A glutamate on a helix marks this site on a WYL domain-containing protein from Asticcacaulis. The starting binder, an antibody Fv, meets it with two lysines and a tyrosine.

Target sequence: MAEAPQASSTRNVEHEQALCQAIIAGVQVILRYEDGKNERTFEPFAVYYTAKDRSRVSVSGVQVRDSAKPIGPSTPQAFDVAKITRITITSKKFKPDPRFTPTDRLYANGIICYAKV

Starting design: VH: QVQLVQSGAEVKKPGASVKVSCKASGYTFTKRPIHWVRQAPGQGLEWMGTISPKYNYTNYAQKFQGRVSMTRDTSTSTVYMELSSLRYEDTAVYYCARGLDYDEGYYTGGDLFALAYWGQGTLVTVSS VL: QSVLTQPASVSGSPGQSITISCTGTSSDVGNLDFVSWYQQHPGKAPKLMIYEVSKRPSGVSSRFSGSKSGNTASLTISGLQAEDEADYYCFSIVQGEGGVFGGGTKLTVL

The two are predicted to dock like this:
């Protein structure tokens, strides 16, 4: 049996930084997640730790499109950054949803970067 | 050692374009964005934009949108800044810069904009 | 584009402390958490002195310190020396725009 790569034990710092760049610039990203080939258009809010030992990092925000689905309402979403397989940073500006706050309990283990509203 | 080495001085006429290169060494080129900053004689620093070589992602300051183009060649670890429709006011020293090294276990997005490494500067003179 | 306001000049005598201010707006005040400060001597590239408001990179004297209050970041130089005479720039990230420099402050050591 091939040894499964420990993507979750090895953070993808390049993806974390790309998401932070997008957050700072206020632009949408397109990402693929896990085994999916569908492209998700995502408006990132925060890159943050999901473990106290800083071994796990997620990105929160709003998914505004899924290429495998008809156009529908935007949904809040979080992704484990280590499980993101592709990121495209676009030039499409967006305004952060004001319901997102950096003091939310979701971010209790710390924030790497976030969109200030 | 991180080094950023820029192309030499240029003299251009108004309406022309200039392309300045910045060759990076001493780190993994694709892992860090490169910024461009200019300084007109006797004036302050002005951020022009950034390029992320891995993603070929660019973000330009509003003032330069439509006139600036940043590109890269990963095979030579080189970024380029091209400024078109040059005016006398574009006479300046143009710098490339890279953000500070970061601790893999702890960093913020601010590291990317904490410009610790600078090229030597390239003087571009626009004159008739 | 956003503007960070610095005084045009400041002066002090050797051994004194001086402070250079950098004022943003409420839409970028919390964003001054990414404030950095640069020293530039004539004819030279800028040198990073402070980042993330108050952190010093390796090799920068502890005489240089940074702080923030409200919409204003500050660079403080204690024990002023002749070599500190230079231009000083603040730099910040502006949400949705990218980076922006302050106008610069000329420090004169009398």
């Amino acid at each position: 049996m091939a040894e499964a790569p420990q993507a979750s034990s090895t953070r993808n710092v390049e993806h974390e930084q790309a998401l932070c760049q997008a957050i700072i610039a206020g632009v949408q990203v397109i990402l693929r997640y896990e085994d999916g080939k569908n492209e998700r258009t995502f408006e990132p809010f925060a890159v943050y730790y999901t473990a106290k030992d800083r071994s796990r990092v997620s990105v929160s925000g709003v998914q505004v499109r899924d290429s495998a689905k008809p156009i529908g309402p935007s949904t809040p979403q979080a992704f484990d950054v280590a499980k993101i397989t592709r990121i495209t940073i676009t030039s499409k500006k967006f305004k952060p949803d004001p319901r997102f706050t950096p003091t939310d309990r979701l971010y209790a283990n710390g924030i790497i970067c976030y969109a200030k509203v | 050692q991180v080094q950023l080495v820029q192309s030499g001085a240029e003299v251009k006429k108004p309406g022309a374009s200039v392309k300045v290169s910045c060759k990076a060494s001493g780190y993994t080129f694709t892992k860090r964005p490169i910024h461009w900053v200019r300084q007109a004689p006797g004036q302050g620093l002005e951020w022009m934009g950034t390029i992320s070589p891995k993603y070929n992602y660019t973000n330009y300051a509003q003032k330069f949108q439509g006139r600036v183009s940043m590109t890269r060649d990963t095979s030579t670890s080189t970024v380029y800044m091209e400024l078109s429709s040059l005016r006398y006011e574009d006479t300046a020293v143009y710098y490339c810069a890279r953000g500070l090294d970061y601790d893999e276990g702890y960093y913020t997005g601010g590291d990317l904009f904490a410009l610790a490494y600078w090229g030597q500067g390239t003087l571009v003179t626009v004159s008739s | 584009q956003s503007v960070l306001t610095q005084p045009a000049s400041v002066s002090g005598s050797p051994g004194q402390s001086i402070t250079i201010s950098c004022t943003g707006t409420s839409s970028d005040v919390g964003n001054l958490d990414f404030v950095s400060w640069y020293q530039q001597h004539p004819g030279k590239a800028p040198k990073l002195m402070i980042y993330e408001v108050s952190k010093r990179p390796s090799g920068v004297s502890s005489r240089f310190s940074g702080s923030k209050s409200g919409n204003t970041a500050s660079l403080t130089i204690s024990g002023l020396q002749a070599e500190d005479e230079a231009d000083y720039y603040c730099f910040s990230i502006v949400q949705g725009e990218g980076g922006v420099f302050g106008g610069g402050t000329k420090l004169t050591v009398l």

Binder residues are marked HC (heavy chain) or LC (light chain) and numbered sequentially along each chain; unmarked residues are the target's. All structures and binding outcomes here are computed, not measured. Each design is built on, and compared with, the best design so far.

Problem: HC Ser52 hydrogen-bonds to Gln21, HC Asn59 grazes Ala25, and LC Asn31 rests against Lys116. Do HC Ser52Tyr, HC Asn59Val and LC Asn31Ile leave predicted affinity intact?

Solution: No, predicted affinity drops sharply, and no reliable pose emerges. Tyrosine may be too long for the space beside Gln21, though any of the three mutations could be responsible.

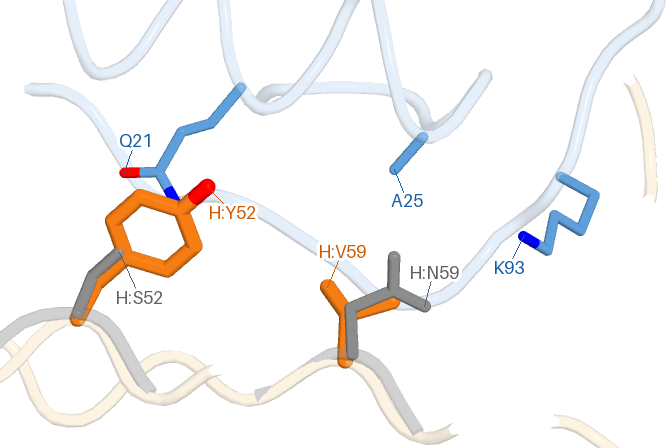
HC Ser52Tyr and HC Asn59Val, overlaid on the earlier pose near Gln21 and Ala25, with old side chains gray, new ones orange and target residues blue. Only one of the repeated predictions is pictured each time, with dashes for its possible hydrogen bonds; the text goes by what most predictions agree on, which may be fewer bonds.

Problem: LC Asp33 forms a salt bridge with Lys116, and LC Ile93 lies against Ile24. Evaluate LC Asp33Leu with LC Ile93Leu: better binder, worse binder, or equivalent?

Solution: A worse binder, by prediction. LC Leu93 keeps the Ile24 contact, but LC Leu33 only brushes Tyr114. Giving up a charge pair for so little is the likelier cost.

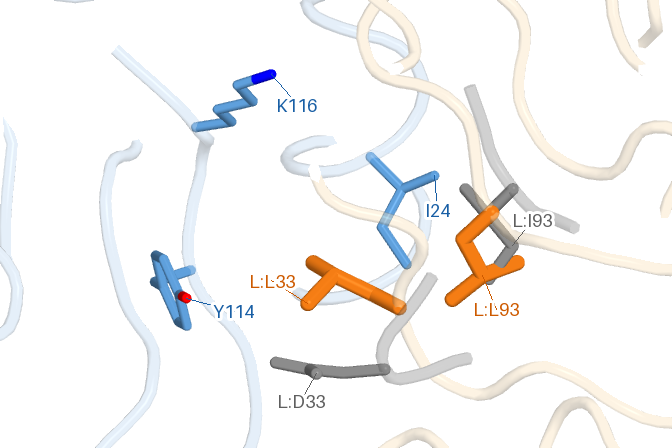
LC Asp33Leu and LC Ile93Leu with Ile24, Tyr114 and Lys116.

Problem: HC Tyr55 touches His15, Ala18 and Ile89 and hydrogen-bonds to the Glu14 backbone. HC Tyr107 touches Val13 and Ile112 and hydrogen-bonds to Glu16, while HC Asn59 skims Ala25. Any binding penalty from HC Tyr55Asn, HC Asn59Gly and HC Tyr107Leu?

Solution: Yes, a large predicted penalty, and the binder's placement becomes uncertain. Removing two well-connected aromatic rings at once probably strips away too much packing.

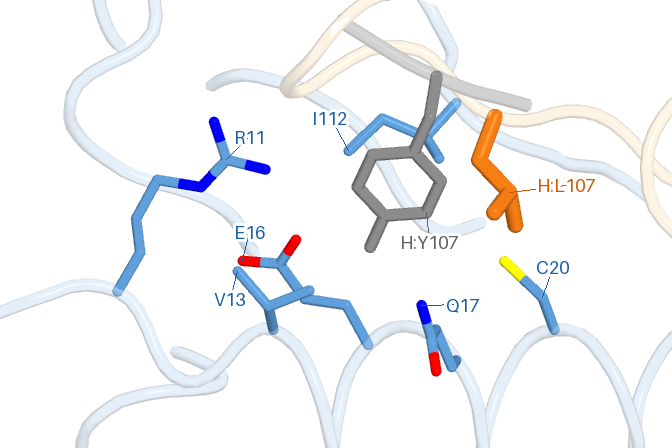
HC Tyr107Leu with Val13, Glu16 and Ile112.

Problem: HC Tyr106 leans on Arg54 and HC Phe113 on Ile24, while the backbone of LC Gly96 hydrogen-bonds to Ile24 and Lys93. Do HC Tyr106Gly, HC Phe113Tyr and LC Gly96Thr weaken or strengthen binding?

Solution: They greatly weaken predicted binding, leaving no trustworthy pose to inspect. A hydroxyl beside hydrophobic Ile24 could be costly, as could a branched residue where glycine lets the backbone approach closely.

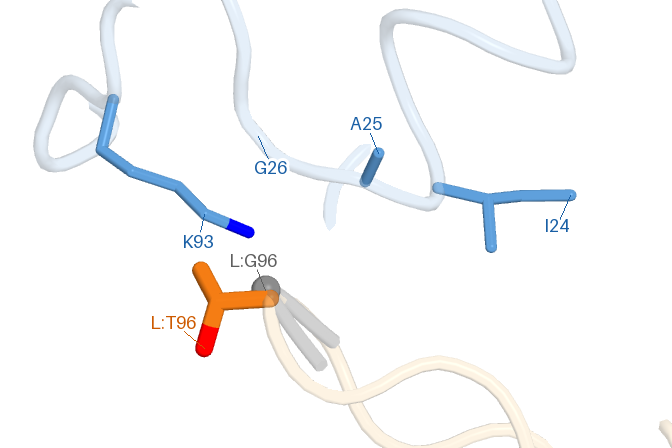
LC Gly96Thr with Ile24, Ala25 and Lys93.

Problem: HC Tyr57 touches Ile89, HC Tyr106 touches Arg54, and HC Asp111 has no lasting target contact. Can you tell whether HC Tyr57Phe, HC Tyr106His and HC Asp111Gln improve or worsen binding?

Solution: They improve predicted binding, and all three carry forward. HC Phe57 lies against Ala25, Val27 and Ile89, while the other two new residues make no steady contact. Shedding the hydroxyl plausibly lets the ring settle into this nonpolar patch, though that mutation is not tested alone.

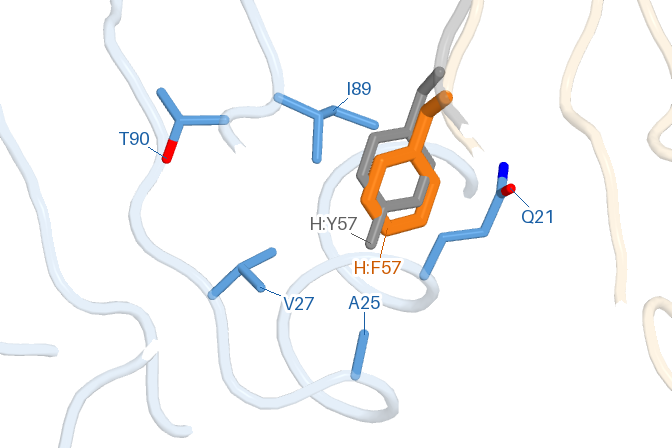
HC Tyr57Phe with Ala25, Val27 and Ile89.

Problem: HC Gly109 grazes Ile112, LC Leu32 rests on Tyr114, and LC Gly96 shares a backbone hydrogen bond with Ile24. Is the binder worse than the best design so far after HC Gly109Trp, LC Leu32Thr and LC Gly96Asn?

Solution: Yes, it is predicted to bind worse. HC Trp109 reaches Gln17, Cys20, Gln21, Ile24 and Cys113, and LC Asn96 keeps the backbone bond. However, LC Thr32 lets go of Tyr114, and the salt bridge from HC Lys54 to Glu14 disappears. These losses may outweigh the new packing.

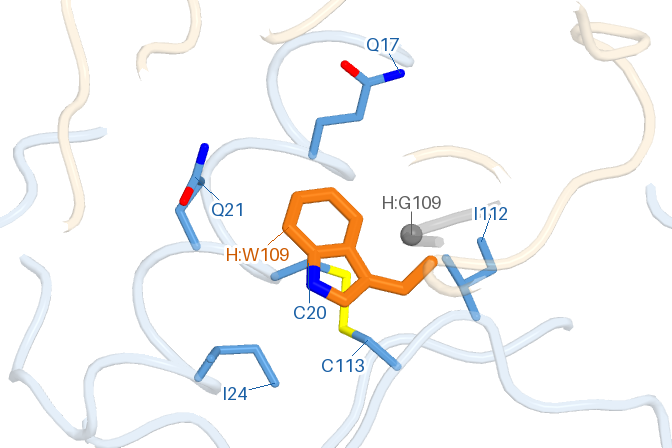
HC Gly109Trp with Gln17, Cys20, Gln21, Ile24 and Cys113.

Problem: HC Lys31 now forms a salt bridge with Glu14, and HC Gly109 still skims Ile112. LC Gln95 touches Ala115 and Lys116 and hydrogen-bonds to the Tyr114 backbone. Does affinity survive HC Lys31Asp, HC Gly109Val and LC Gln95Val?

Solution: No, computed affinity falls steeply, with no dependable pose. Aspartate would put like charges together at Glu14, a plausible cause, although the valines may contribute.

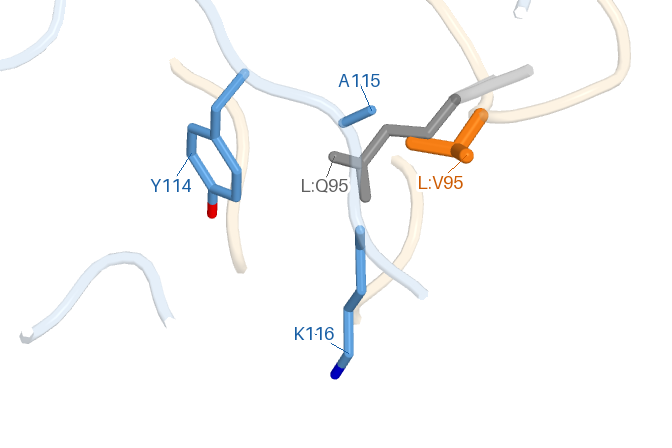
LC Gln95Val, overlaid on the earlier pose near Tyr114, Ala115 and Lys116.

Problem: HC Phe57 covers Ala25, Val27 and Ile89, while LC Asn31 and LC Gln95 both hydrogen-bond to Tyr114. Evaluate HC Phe57Tyr, LC Asn31Gly and LC Gln95Val: better, worse, or equivalent?

Solution: A much worse binder in the model. The pose shifts, with HC Tyr57 leaving Ala25 and Val27 and hydrogen-bonding to His15 and the Ile87 backbone. LC Gly31 only brushes Lys116, and LC Val95 keeps just Ala115. The hydroxyl may be drawing the ring toward polar partners, but the lost Tyr114 bonds could also matter.

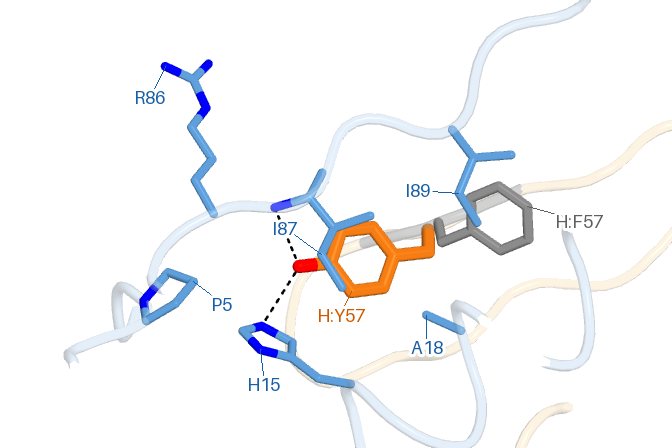
HC Phe57Tyr with His15, Ile87 and Ile89, the old binder overlaid on the new pose.

Problem: HC Tyr55 sits against Ala18 and Ile89, HC Glu104 has no stable contact, and HC Gly109 grazes Ile112. Any penalty from HC Tyr55His, HC Glu104Leu and HC Gly109Met?

Solution: None is predicted, and no bonus either, so the mutations are set aside. HC His55 meets Glu14, His15 and Ala18, and HC Leu104 reaches Arg11 and Val13. HC Met109 touches Ile24 and Cys113 and makes a backbone bond with Ile112. Losing the HC Lys54 salt bridge to Glu14 may cancel these gains.

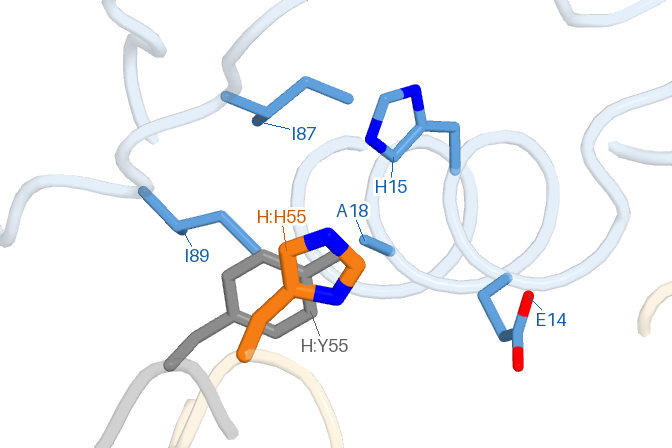
HC Tyr55His with Glu14, His15, Ala18 and Ile89.

Problem: HC Leu100 makes no steady target contact, while LC Gln95 bonds to the Tyr114 backbone and touches Ala115 and Lys116. Do HC Leu100Pro and LC Gln95Pro weaken or strengthen binding?

Solution: They strengthen predicted binding, and both are kept. LC Pro95 gives up the hydrogen bond but nestles against Tyr114 and Ala115, while HC Pro100 stays off the target. Proline restricts the backbone, so either mutation might hold its loop in a helpful shape.

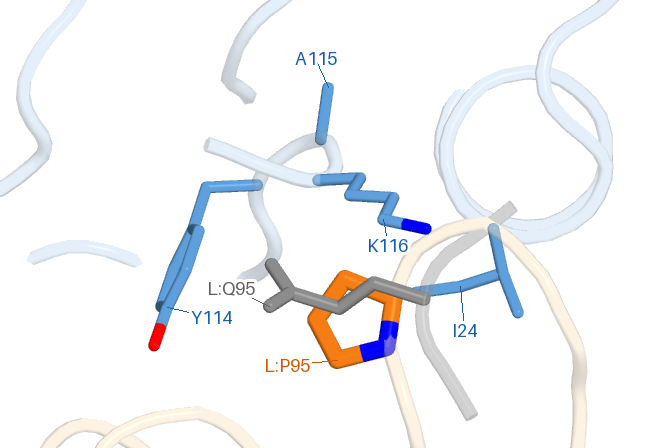
LC Gln95Pro with Tyr114, Ala115 and Lys116.

Problem: HC Pro33 brushes Gln21, HC Gly109 brushes Ile112, and HC Leu112 lies against Cys20 and Gln21. Can you tell whether HC Pro33His, HC Gly109Phe and HC Leu112Gln improve or worsen binding?

Solution: They worsen predicted binding greatly, and the pose is unresolved. Glutamine may suit the surface around Cys20 poorly, and two larger residues nearby could crowd the helix.

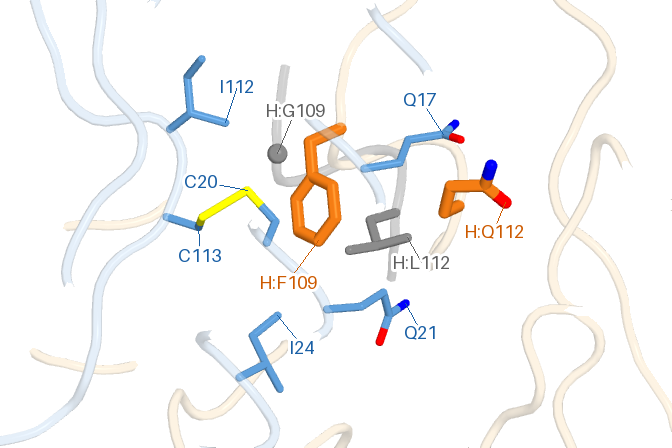
HC Gly109Phe and HC Leu112Gln with Cys20, Gln21 and Ile112.

Problem: HC Phe57 touches Gln21, Ala25, Val27 and Ile89. HC Tyr102 touches Val13 and hydrogen-bonds to Gln17, and LC Phe34 covers Ile112 and Cys113. Is the binder worse after HC Phe57Tyr, HC Tyr102Gly and LC Phe34Met?

Solution: Yes, it is expected to bind far worse. HC Tyr57 retains only Ile89, HC Gly102 loses contact, and LC Met34 holds only Cys113. Packing thins at all three positions, so the cost may be shared.

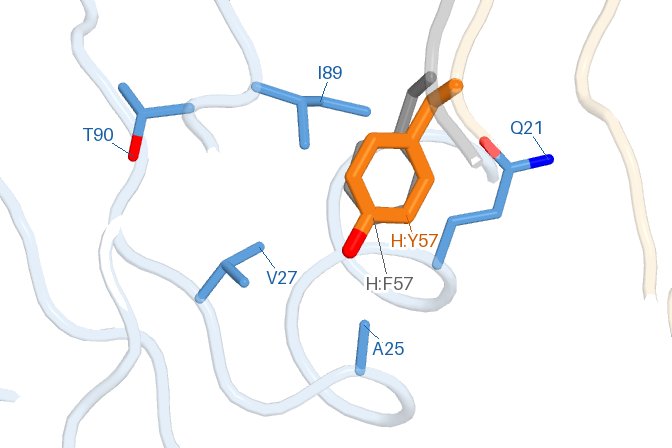
HC Phe57Tyr with Gln21, Ala25, Val27 and Ile89.

Problem: HC Phe57 occupies that same patch, HC Leu112 meets Cys20 and Gln21, and LC Pro95 meets Tyr114 and Ala115. Do HC Phe57Trp, HC Leu112Ile and LC Pro95Asp leave affinity intact?

Solution: No, modelled affinity drops a long way. HC Trp57 keeps only Ile89, HC Ile112 shifts to Gln17 and Cys20, and LC Asp95 trades its old partners for Lys116, bonding to its backbone. Like tyrosine, tryptophan seems to fit the Ala25 and Val27 patch poorly, though the other mutations may share the cost.

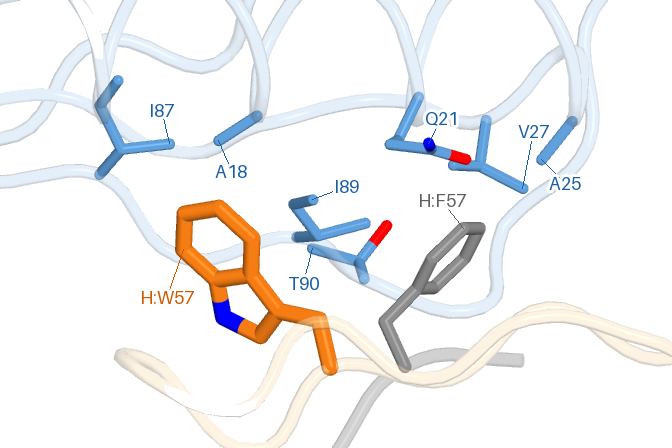
HC Phe57Trp with Ala25, Val27 and Ile89.

Problem: HC Tyr55 rests on Ala18 and Ile89, and HC Glu104 now touches Val13. Evaluate HC Tyr55Phe with HC Glu104Asp: better, worse, or equivalent?

Solution: About equivalent by prediction, so neither is kept. HC Phe55 meets Glu14, His15 and Ala18, as histidine did. HC Asp104 keeps Val13 and adds a backbone hydrogen bond to Arg11. At HC 55, the ring appears to matter more than the hydroxyl.

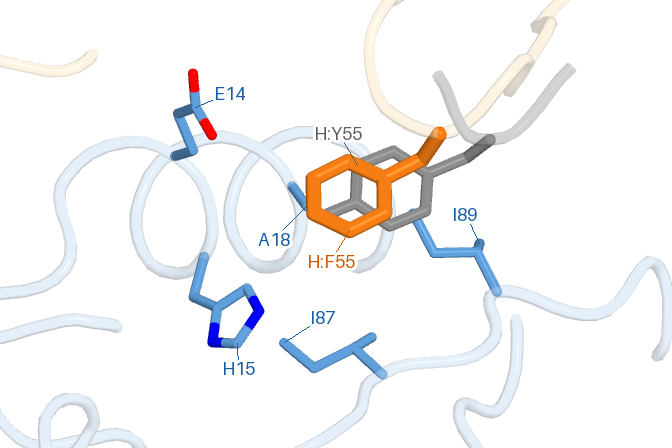
HC Tyr55Phe with Glu14, His15, Ala18 and Ile89.

Problem: HC Ser52 hydrogen-bonds to Gln21, HC Leu112 touches Cys20 and Gln21, and LC Ile93 touches Ile24. Any binding penalty from HC Ser52Leu, HC Leu112Phe and LC Ile93Phe?

Solution: None; the prediction is a bonus, and all three are kept. HC Leu52 exchanges the hydrogen bond for packing against Ala18 and Gln21, perhaps fitting where tyrosine could not. HC Phe112 spans Val13, Glu16, Gln17, Cys20 and Ile112, while LC Phe93 stays on Ile24. Fuller hydrophobic coverage is the likely reason, though the credit cannot be divided.

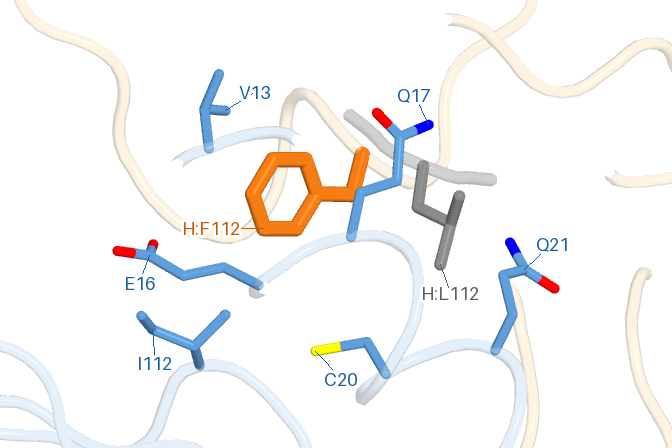
HC Leu112Phe with Val13, Glu16, Gln17, Cys20 and Ile112.

This design is the best overall, with a confidently modelled interface and far better predicted binding than the start. It carries HC Ser52Leu, HC Tyr57Phe, HC Leu100Pro, HC Tyr106His, HC Asp111Gln, HC Leu112Phe, LC Ile93Phe and LC Gln95Pro.

Final design: VH: QVQLVQSGAEVKKPGASVKVSCKASGYTFTKRPIHWVRQAPGQGLEWMGTILPKYNFTNYAQKFQGRVSMTRDTSTSTVYMELSSLRYEDTAVYYCARGPDYDEGHYTGGQFFALAYWGQGTLVTVSS VL: QSVLTQPASVSGSPGQSITISCTGTSSDVGNLDFVSWYQQHPGKAPKLMIYEVSKRPSGVSSRFSGSKSGNTASLTISGLQAEDEADYYCFSFVPGEGGVFGGGTKLTVL

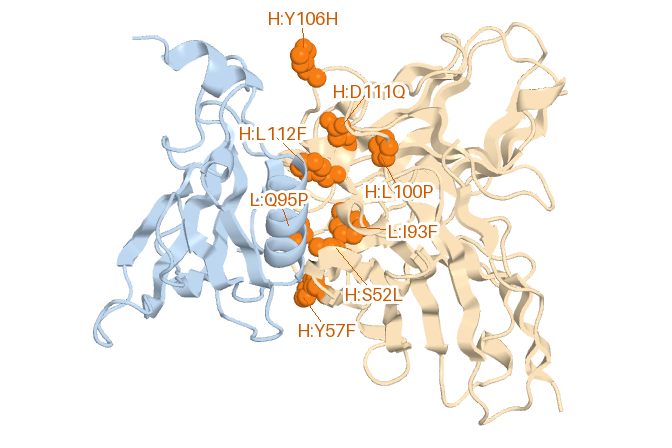
The final complex, with the target pale blue, the binder pale orange and side chains that differ from the start as orange spheres.

The predictions favor hydrophobic side chains along the target's helix and neighboring strands: phenylalanine at HC 57 for Ala25, Val27 and Ile89, leucine at HC 52 for Ala18 and Gln21, and phenylalanines at HC 112 and HC 113 around Cys20. On the light chain, they favor LC Phe93, LC Pro95 and the backbone of LC Gly96 against Ile24, with LC Leu32 and LC Phe34 covering Ile112 to Tyr114. They also favor keeping a ring at HC 55, HC Tyr102 and HC Tyr107 beside Val13, and HC Lys54 paired with Glu14.

Because the mutations come in groups, the cautions are inferences. The predictions argue against tyrosine or tryptophan at HC 57, a polar residue at HC 112, an acid facing Glu14, and removing LC Asp33 or the aromatic contacts. No design that enlarges HC Gly109 improves predicted binding, however much new surface it touches.